# Reading the interface of a minibinder with Imm1

The starting design is a helical minibinder of 63 residues, modelled against the immunity protein Imm1 from Janthinobacterium. Its second helix lies across the target's strands, while its third runs beside an acidic target loop. All structures and binding changes here come from a computational model that evaluates predicted interfaces, and none is measured.

Target sequence: MRMELNLHGEPHVMDSLLALEQALTEARALAQCELWLTLATDAEQGPALCMLRNGGNAWLMYLSGQDDLSFHSLGDEEADGVCSYLLANGQVDEYPEAWCVEVEQCQRACIAFFRSGGARPAGIAWEAD

Starting design: SPIERIGREVFEENPGHSGIALRLALADRLKEAKERGDEELAELVRQSLPFLRAIWEADQARR

Folding the sequences together gives this model.
Amino acid sequence: MRMELNLHGEPHVMDSLLALEQALTEARALAQCELWLTLATDAEQGPALCMLRNGGNAWLMYLSGQDDLSFHSLGDEEADGVCSYLLANGQVDEYPEAWCVEVEQCQRACIAFFRSGGARPAGIAWEAD
Amino acid sequence: SPIERIGREVFEENPGHSGIALRLALADRLKEAKERGDEELAELVRQSLPFLRAIWEADQARR
């Protein structure tokens, strides 16, 4: 399976699970990052998975297609704060803490997205936007 | 067109916002239309996402 991975603005072609695992390791070395996975053959229209991470706080956005409305992950729905995230273009966004899931769970979701060819990862609680 | 106007309105109402934030802002408009029972507006909002994407992508290319 071939995917494109954008790590905080830097594009990479992922043609193996090993390449993806190495990129996820590199992403964890960053204090904050915006990471996108898309199908290499359908990057503009097909499904996409985004991880936003700031330290130990991370959440996921899933698109079944680029023109479809999104889903966000859900973690502790009783959390009522926000977390900030540095995006690849230098902007800082704030999103609900309730959307955060464990960083390792986010990484497993990225692997599942890669292995499935773009399906919405199981093991994540999702809410439609 | 109303679809193009909706996309531009969302973009202009959220200056400097990311593509992620713009998608969520559009989703909020869809929720509001559905809560009012305005199915015609809800469909227009759904159709405006490609225009919002195009506007945002063009803005990023100029940077």
């Amino acid at each position: 399976m071939r995917m494109e991975l954008n790590l905080h603005g830097e594009p990479h072609v992922m043609d193996s699970l090993l390449a993806l695992e190495q990129a996820l390791t590199e992403a964890r070395a960053l204090a904050q990052c915006e990471l996108w996975l898309t199908l290499a053959t359908d990057a503009e229209q097909g499904p996409a998975l985004c991880m936003l991470r700031n330290g130990g706080n991370a959440w996921l956005m899933y698109l079944s297609g680029q023109d479809d409305l999104s889903f966000h992950s859900l973690g502790d729905e009783e959390a009522d704060g926000v977390c900030s995230y540095l995006l690849a273009n230098g902007q800082v966004d704030e999103y609900p803490e309730a959307w955060c899931v464990e960083v390792e769970q986010c990484q497993r979701a990225c692997i599942a997205f890669f292995r499935s060819g773009g399906a919405r990862p199981a093991g994540i609680a999702w809410e439609a936007d | 067109s109303p679809i193009e106007r909706i996309g531009r309105e969302v973009f202009e109402e959220n200056p400097g916002h990311s593509g992620i934030a713009l998608r969520l802002a559009l989703a909020d408009r869809l929720k509001e239309a559905k809560e009012r029972g305005d199915e015609e507006l809800a469909e227009l909002v759904r159709q405006s996402l490609p225009f919002l994407r195009a506007i945002w992508e063009a803005d990023q290319a100029r940077r």

On binder helix 2, I20 rests against the target's W36, L52, W59 and Y95, and L24 against its M61, Y95, W99 and D129. Just before this helix, binder G16 and S18 hydrogen-bond to target Q91 and D93. The acidic loop, target Q66 to L69, meets binder R23, L30, L49, P50 and R53. Each variant is made from the running best, initially this design, and compared with it.

## Helices 2 and 3 along the acidic loop

S48A is predicted to be neutral. This helix 3 position makes no lasting contact with the target as either serine or alanine, so the hydroxyl group appears to matter little to the interface. The substitution is not kept.

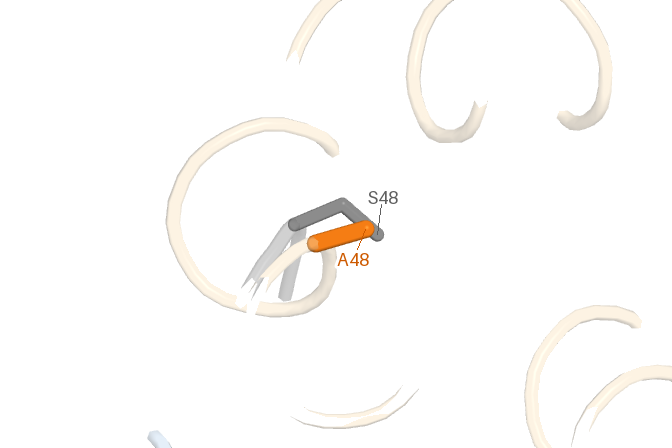
S48A is shown with the old side chain in gray and the new in orange; target residues, blue in other close-ups, are too distant to be drawn. Dashes in these pictures mark polar contacts in a single prediction; a bond that most other predictions lack is treated as absent in the text.

With A27K, predicted affinity falls sharply. The alanine on helix 2 sits against target D129. Lysine keeps that contact and adds a hydrogen bond to the backbone of target D68, but binder R23 loses its bond to the target's Q66 backbone, and binder L49 and P50 leave target D67. A positive charge looks well suited to these aspartates, yet the long side chain seems to disturb how its neighbours hold the loop.

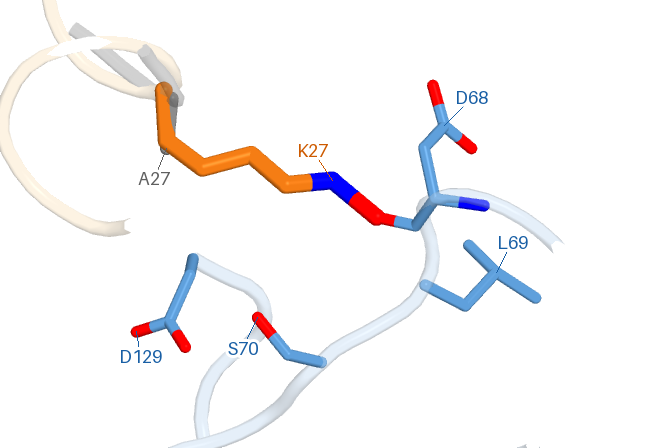
A27K beside target D68, L69, S70 and D129.

R53L + Q60K is predicted to be deleterious. On helix 3, R53 forms a salt bridge with target D67, lies against Q66 and hydrogen-bonds to the backbone of E44. Leucine, with no polar group, only grazes target Q66. Further along the helix, lysine gives up Q60's faint contact with target N89. Either substitution could be responsible.

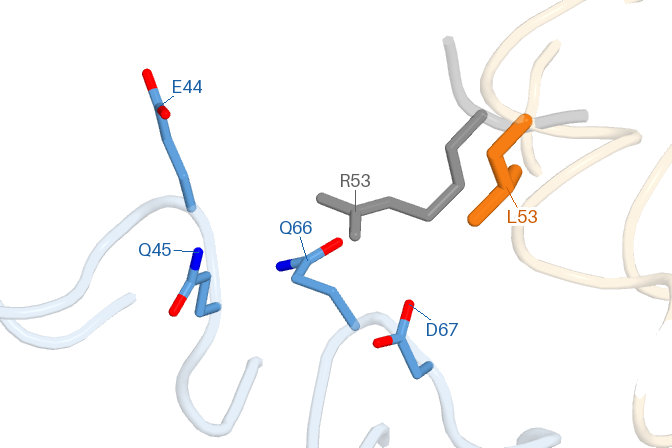
R53L with target E44, Q45, Q66 and D67.

Predicted affinity falls steeply for K31Y + R53S. Binder K31, on helix 2, has no stable target partner, and a serine at 53 is probably too short to reach target D67 as arginine does. The variant cannot be placed reliably on the target, so its contacts offer no explanation.

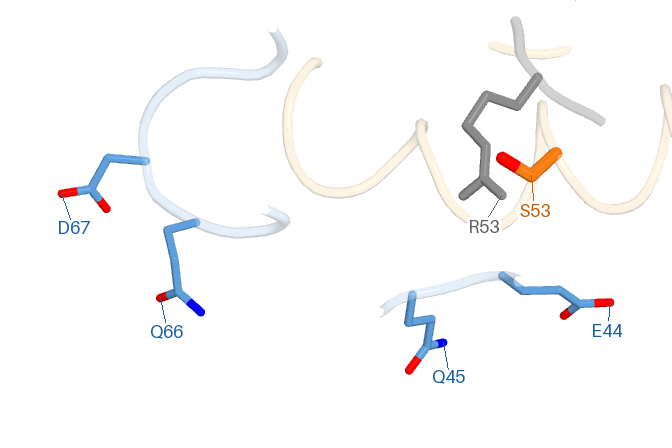
R53S near target E44, Q45, Q66 and D67.

## The strand face and its surroundings

A21Y is predicted to be strongly deleterious. The alanine, early in helix 2, makes a backbone hydrogen bond to target Y95, and with tyrosine no dependable binding arrangement emerges. A plausible reading is that a broad, rigid ring cannot fit so close to the target's strand.

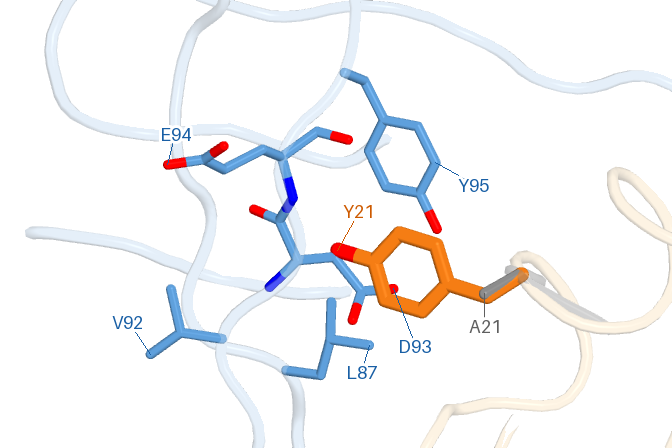
A21Y laid onto the earlier design's pose, with target L87, V92, D93, E94 and Y95.

Predicted affinity falls with L49V. The leucine on helix 3 spans target D67, D68 and L69, whereas the shorter valine reaches only D67, and the binder shifts. Binder G16 trades target Q91 for N89, S18 loses target D93, and I20 leaves target W36 while gaining target E34 and C50. Leucine's reach at the loop may therefore help position the distant end of the interface.

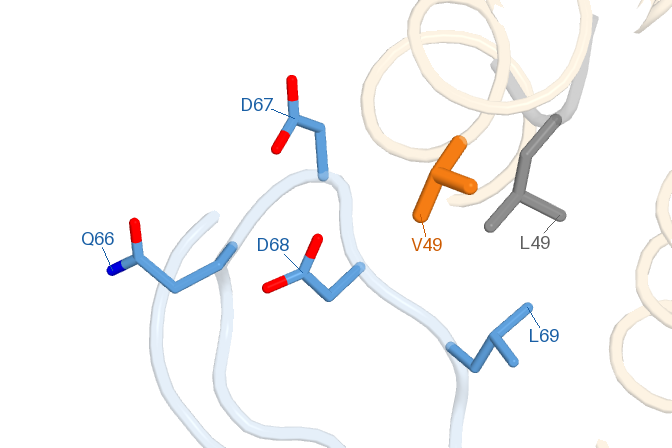
L49V against target Q66, D67, D68 and L69.

K34E is predicted to be deleterious. Neither side chain at this helix 2 position holds a target contact, but binder G16 again moves from target Q91 to N89, and I20 gains target E34 and C50. Binder S18 and A21 lose their hydrogen bonds to target D93 and Y95. Reversing a charge near an acidic target could act at a distance, although no direct contact explains the result.

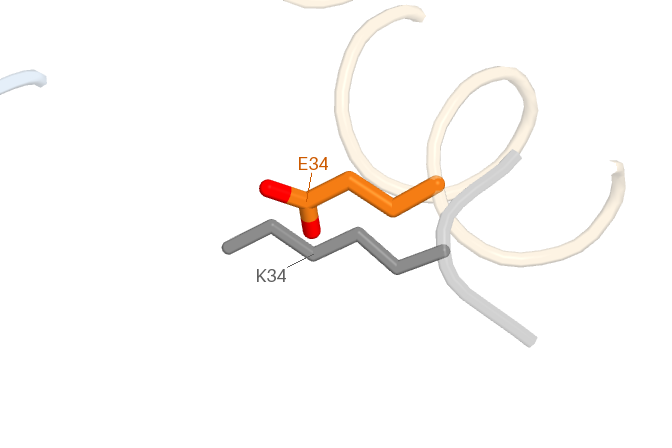
K34E, with no target residue near enough to be drawn.

For S18D + I20L, predicted affinity falls a long way. Aspartate puts a negative charge where serine hydrogen-bonds to target D93, which would be expected to repel it. Leucine keeps isoleucine's hydrophobicity but branches differently, and may fit less well among target W36, L52, W59 and Y95. The modelled complex is too uncertain to show new contacts, and the two effects cannot be separated.

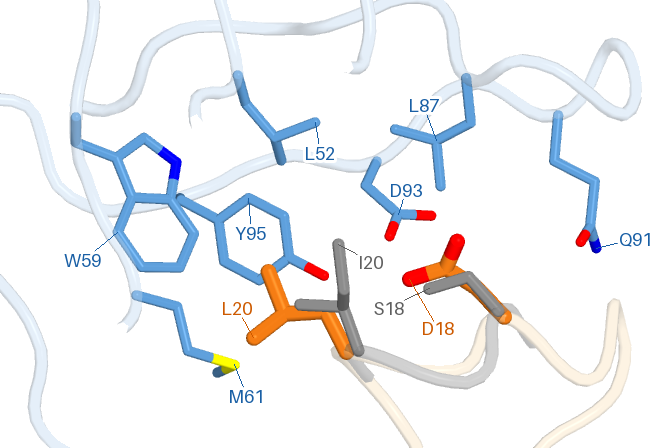
S18D + I20L laid onto the earlier design's pose, with target residues including L52, W59, D93 and Y95.

R53E is predicted to be neutral. Glutamate gives up the arginine's contacts with target E44, Q66 and D67, while binder I20, R23 and L49 lose contacts with target W59, Q66 and D67, respectively. In exchange, binder R23 bonds to the backbone of target L69, binder L26 settles against that leucine, and binder K34 forms a salt bridge with target D68. The original salt bridge thus seems dispensable when the loop is held another way. The starting design remains the running best.

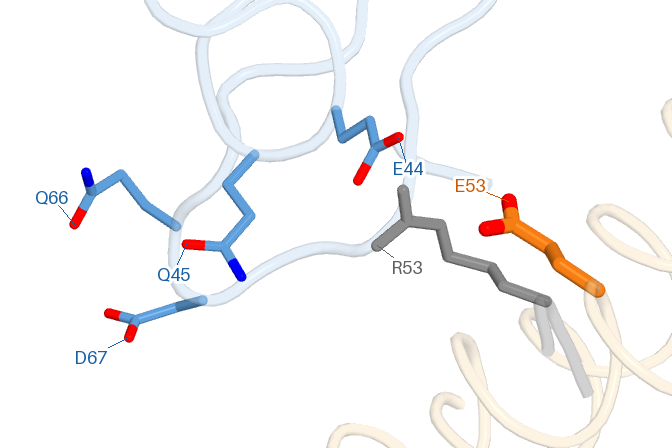
R53E alongside target E44, Q45, Q66 and D67.

## The binder's loop and the first turns of helix 2

H17L + L24K is predicted to be deleterious. In the binder's loop, leucine loses the histidine's light touch on target Q91. Position 24 leaves its site by target M61 and W99: the lysine instead lies against target W36, forms a salt bridge with D93 and hydrogen-bonds to Y95, with the binder docked differently. A charge is probably unwelcome in the original, largely hydrophobic site, though H17L may contribute too.

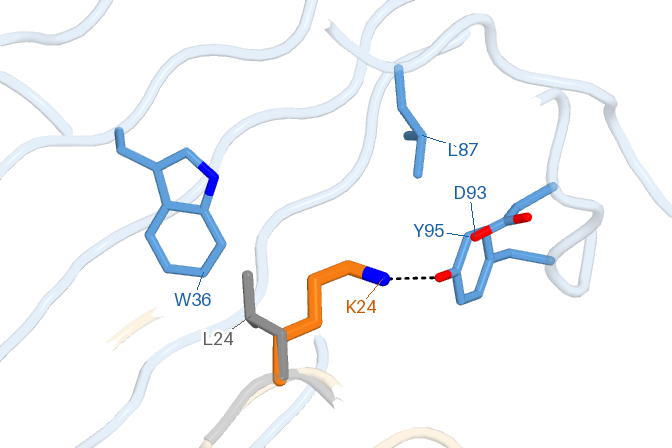
L24K with the old binder laid onto the new pose, showing target W36, L87, D93 and Y95.

With H17F, predicted affinity rises. Phenylalanine only brushes target Q91, just as histidine does. Elsewhere, binder K31 comes to rest on target D129, and R53 loses its hydrogen bond to the target's E44 backbone. These contacts do not clearly explain the gain. H17F is carried forward in the new running best.

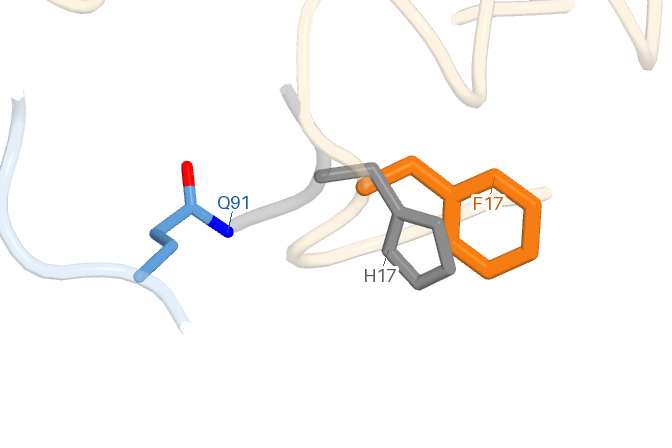
H17F next to target Q91.

F17P is predicted to be deleterious. Proline keeps the same marginal contact with target Q91, while the distant changes reverse: binder K31 leaves target D129, and R53 regains target E44. Since histidine, phenylalanine and proline all touch the target so lightly, their differences may lie in how they shape the binder's loop. Phenylalanine stays.

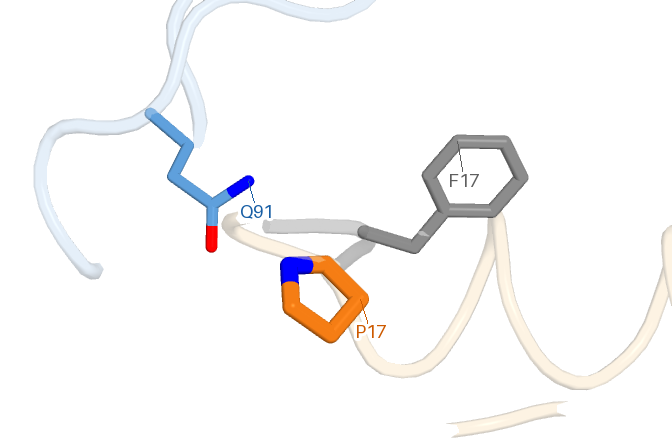
F17P next to target Q91.

Predicted affinity falls sharply with L24S + R53Q. Serine is too small and polar to replace leucine against target M61, Y95 and W99, and glutamine cannot keep the salt bridge to target D67. No trustworthy placement is found for the variant. Because R53E is tolerated, L24S is the likelier cause, but it is not tested alone.

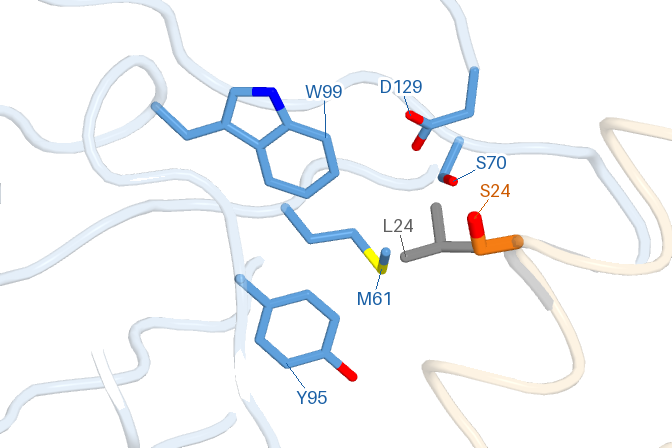
L24S laid onto the earlier design's pose, among target M61, S70, Y95, W99 and D129.

A21K is predicted to be beneficial. Where alanine offers a backbone hydrogen bond to target Y95, lysine lies along target D93 and Y95 and hydrogen-bonds to the backbone of E94. Binder R53 also recovers its bond to target E44, while K31 leaves target D129. Comparison with A21Y suggests that shape matters more than length here: a slender, flexible chain can follow the strand, and its positive tip suits the acidic surroundings. A21K joins H17F in the running best.

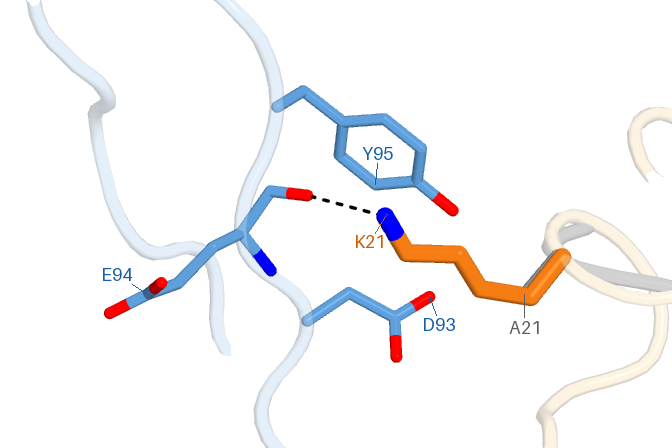
A21K with target D93, E94 and Y95.

## Side chains around target L69

L49F + Q60A is predicted to be strongly deleterious. In the running best, L49 contacts target D67 and D68, and Q60 hydrogen-bonds to target N89. Phenylalanine retains only D68, and alanine loses N89. Binder R23, L30 and P50 also lose contacts with target Q66, L69 and D67, respectively. The ring may crowd the acidic loop, but its effect cannot be separated from that of the missing hydrogen bond.

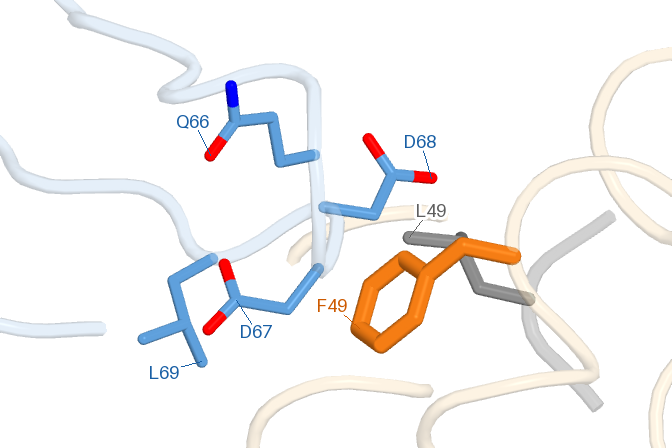
L49F beside target Q66, D67, D68 and L69.

With S18E + L30I, predicted affinity falls steeply. Beforehand, S18 bonds to target D93 and L30 rests on target L69; afterwards, the binder's position is unresolved. As in the S18D variant, an acidic side chain replaces the partner of a target aspartate, which suggests repulsion. Both variants carry a second substitution, however, so neither proves it.

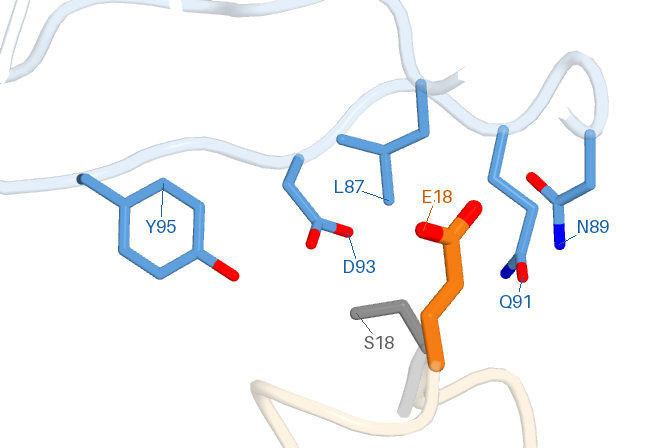
S18E laid onto the earlier design's pose, with target L87, N89, Q91, D93 and Y95.

For L26V + L30V, predicted affinity rises. Both helix 2 positions keep their relationship with target L69, with 26 skimming it and 30 resting against it, while binder L49 loses target D68. Smaller hydrophobic side chains may accommodate the loop more comfortably, but the contacts show neither a clear reason nor which valine matters. Both are kept.

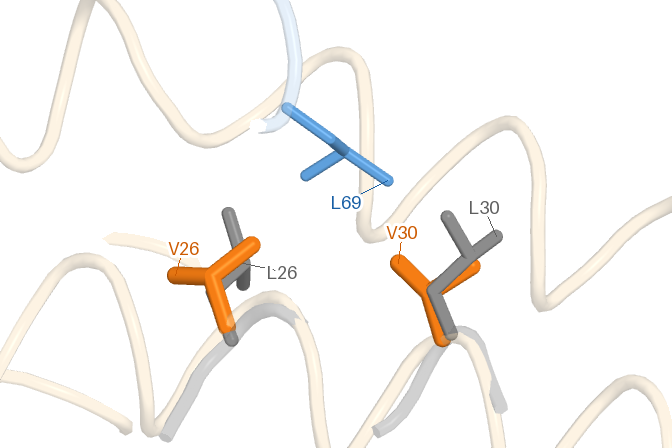
L26V + L30V around target L69.

## The whole interface

The best design overall carries H17F + A21K + L26V + L30V. Its predicted affinity is far higher than that of the starting design, and its interface is modelled with confidence.

Final design: SPIERIGREVFEENPGFSGIKLRLAVADRVKEAKERGDEELAELVRQSLPFLRAIWEADQARR

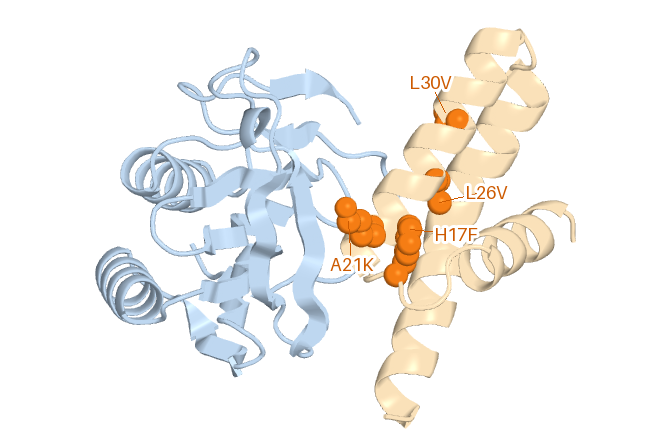
The final complex, with the target in pale blue, the binder in pale orange and the side chains that differ from the start as orange spheres.

The predictions favor a hydrophobic centre on helix 2, with I20 against target W36, L52, M61 and Y95, and L24 against target M61, Y95 and W99. Beside it, they favor polar partners for the target's strand from Q91 to Y95: the backbone of binder G16, a small hydrogen-bonding serine at 18 and a flexible, positive lysine at 21. Phenylalanine is the preferred residue among those tried at 17, although it hardly meets the target.

At the acidic loop, the favored binder has R23 bonding to the backbone of target Q66 and D68, a small alanine at 27, and valines at 26 and 30 near target L69, which binder R46 also contacts. Binder L49 and P50 rest on target D67, and Q60 bonds to target N89 further away. Binder R53 keeps its salt bridge to target D67, though other contacts appear able to replace it.

The predictions disfavor tyrosine at binder position 21, lysine at 27, glutamate at 34 and valine at 49. Less certainly, because the evidence comes from paired substitutions, they also argue against acidic residues at 18, polar or charged residues at 24 and an aromatic ring at 49. Positive charge is expected to help against this acidic surface only where the side chain fits without dislodging the contacts around it.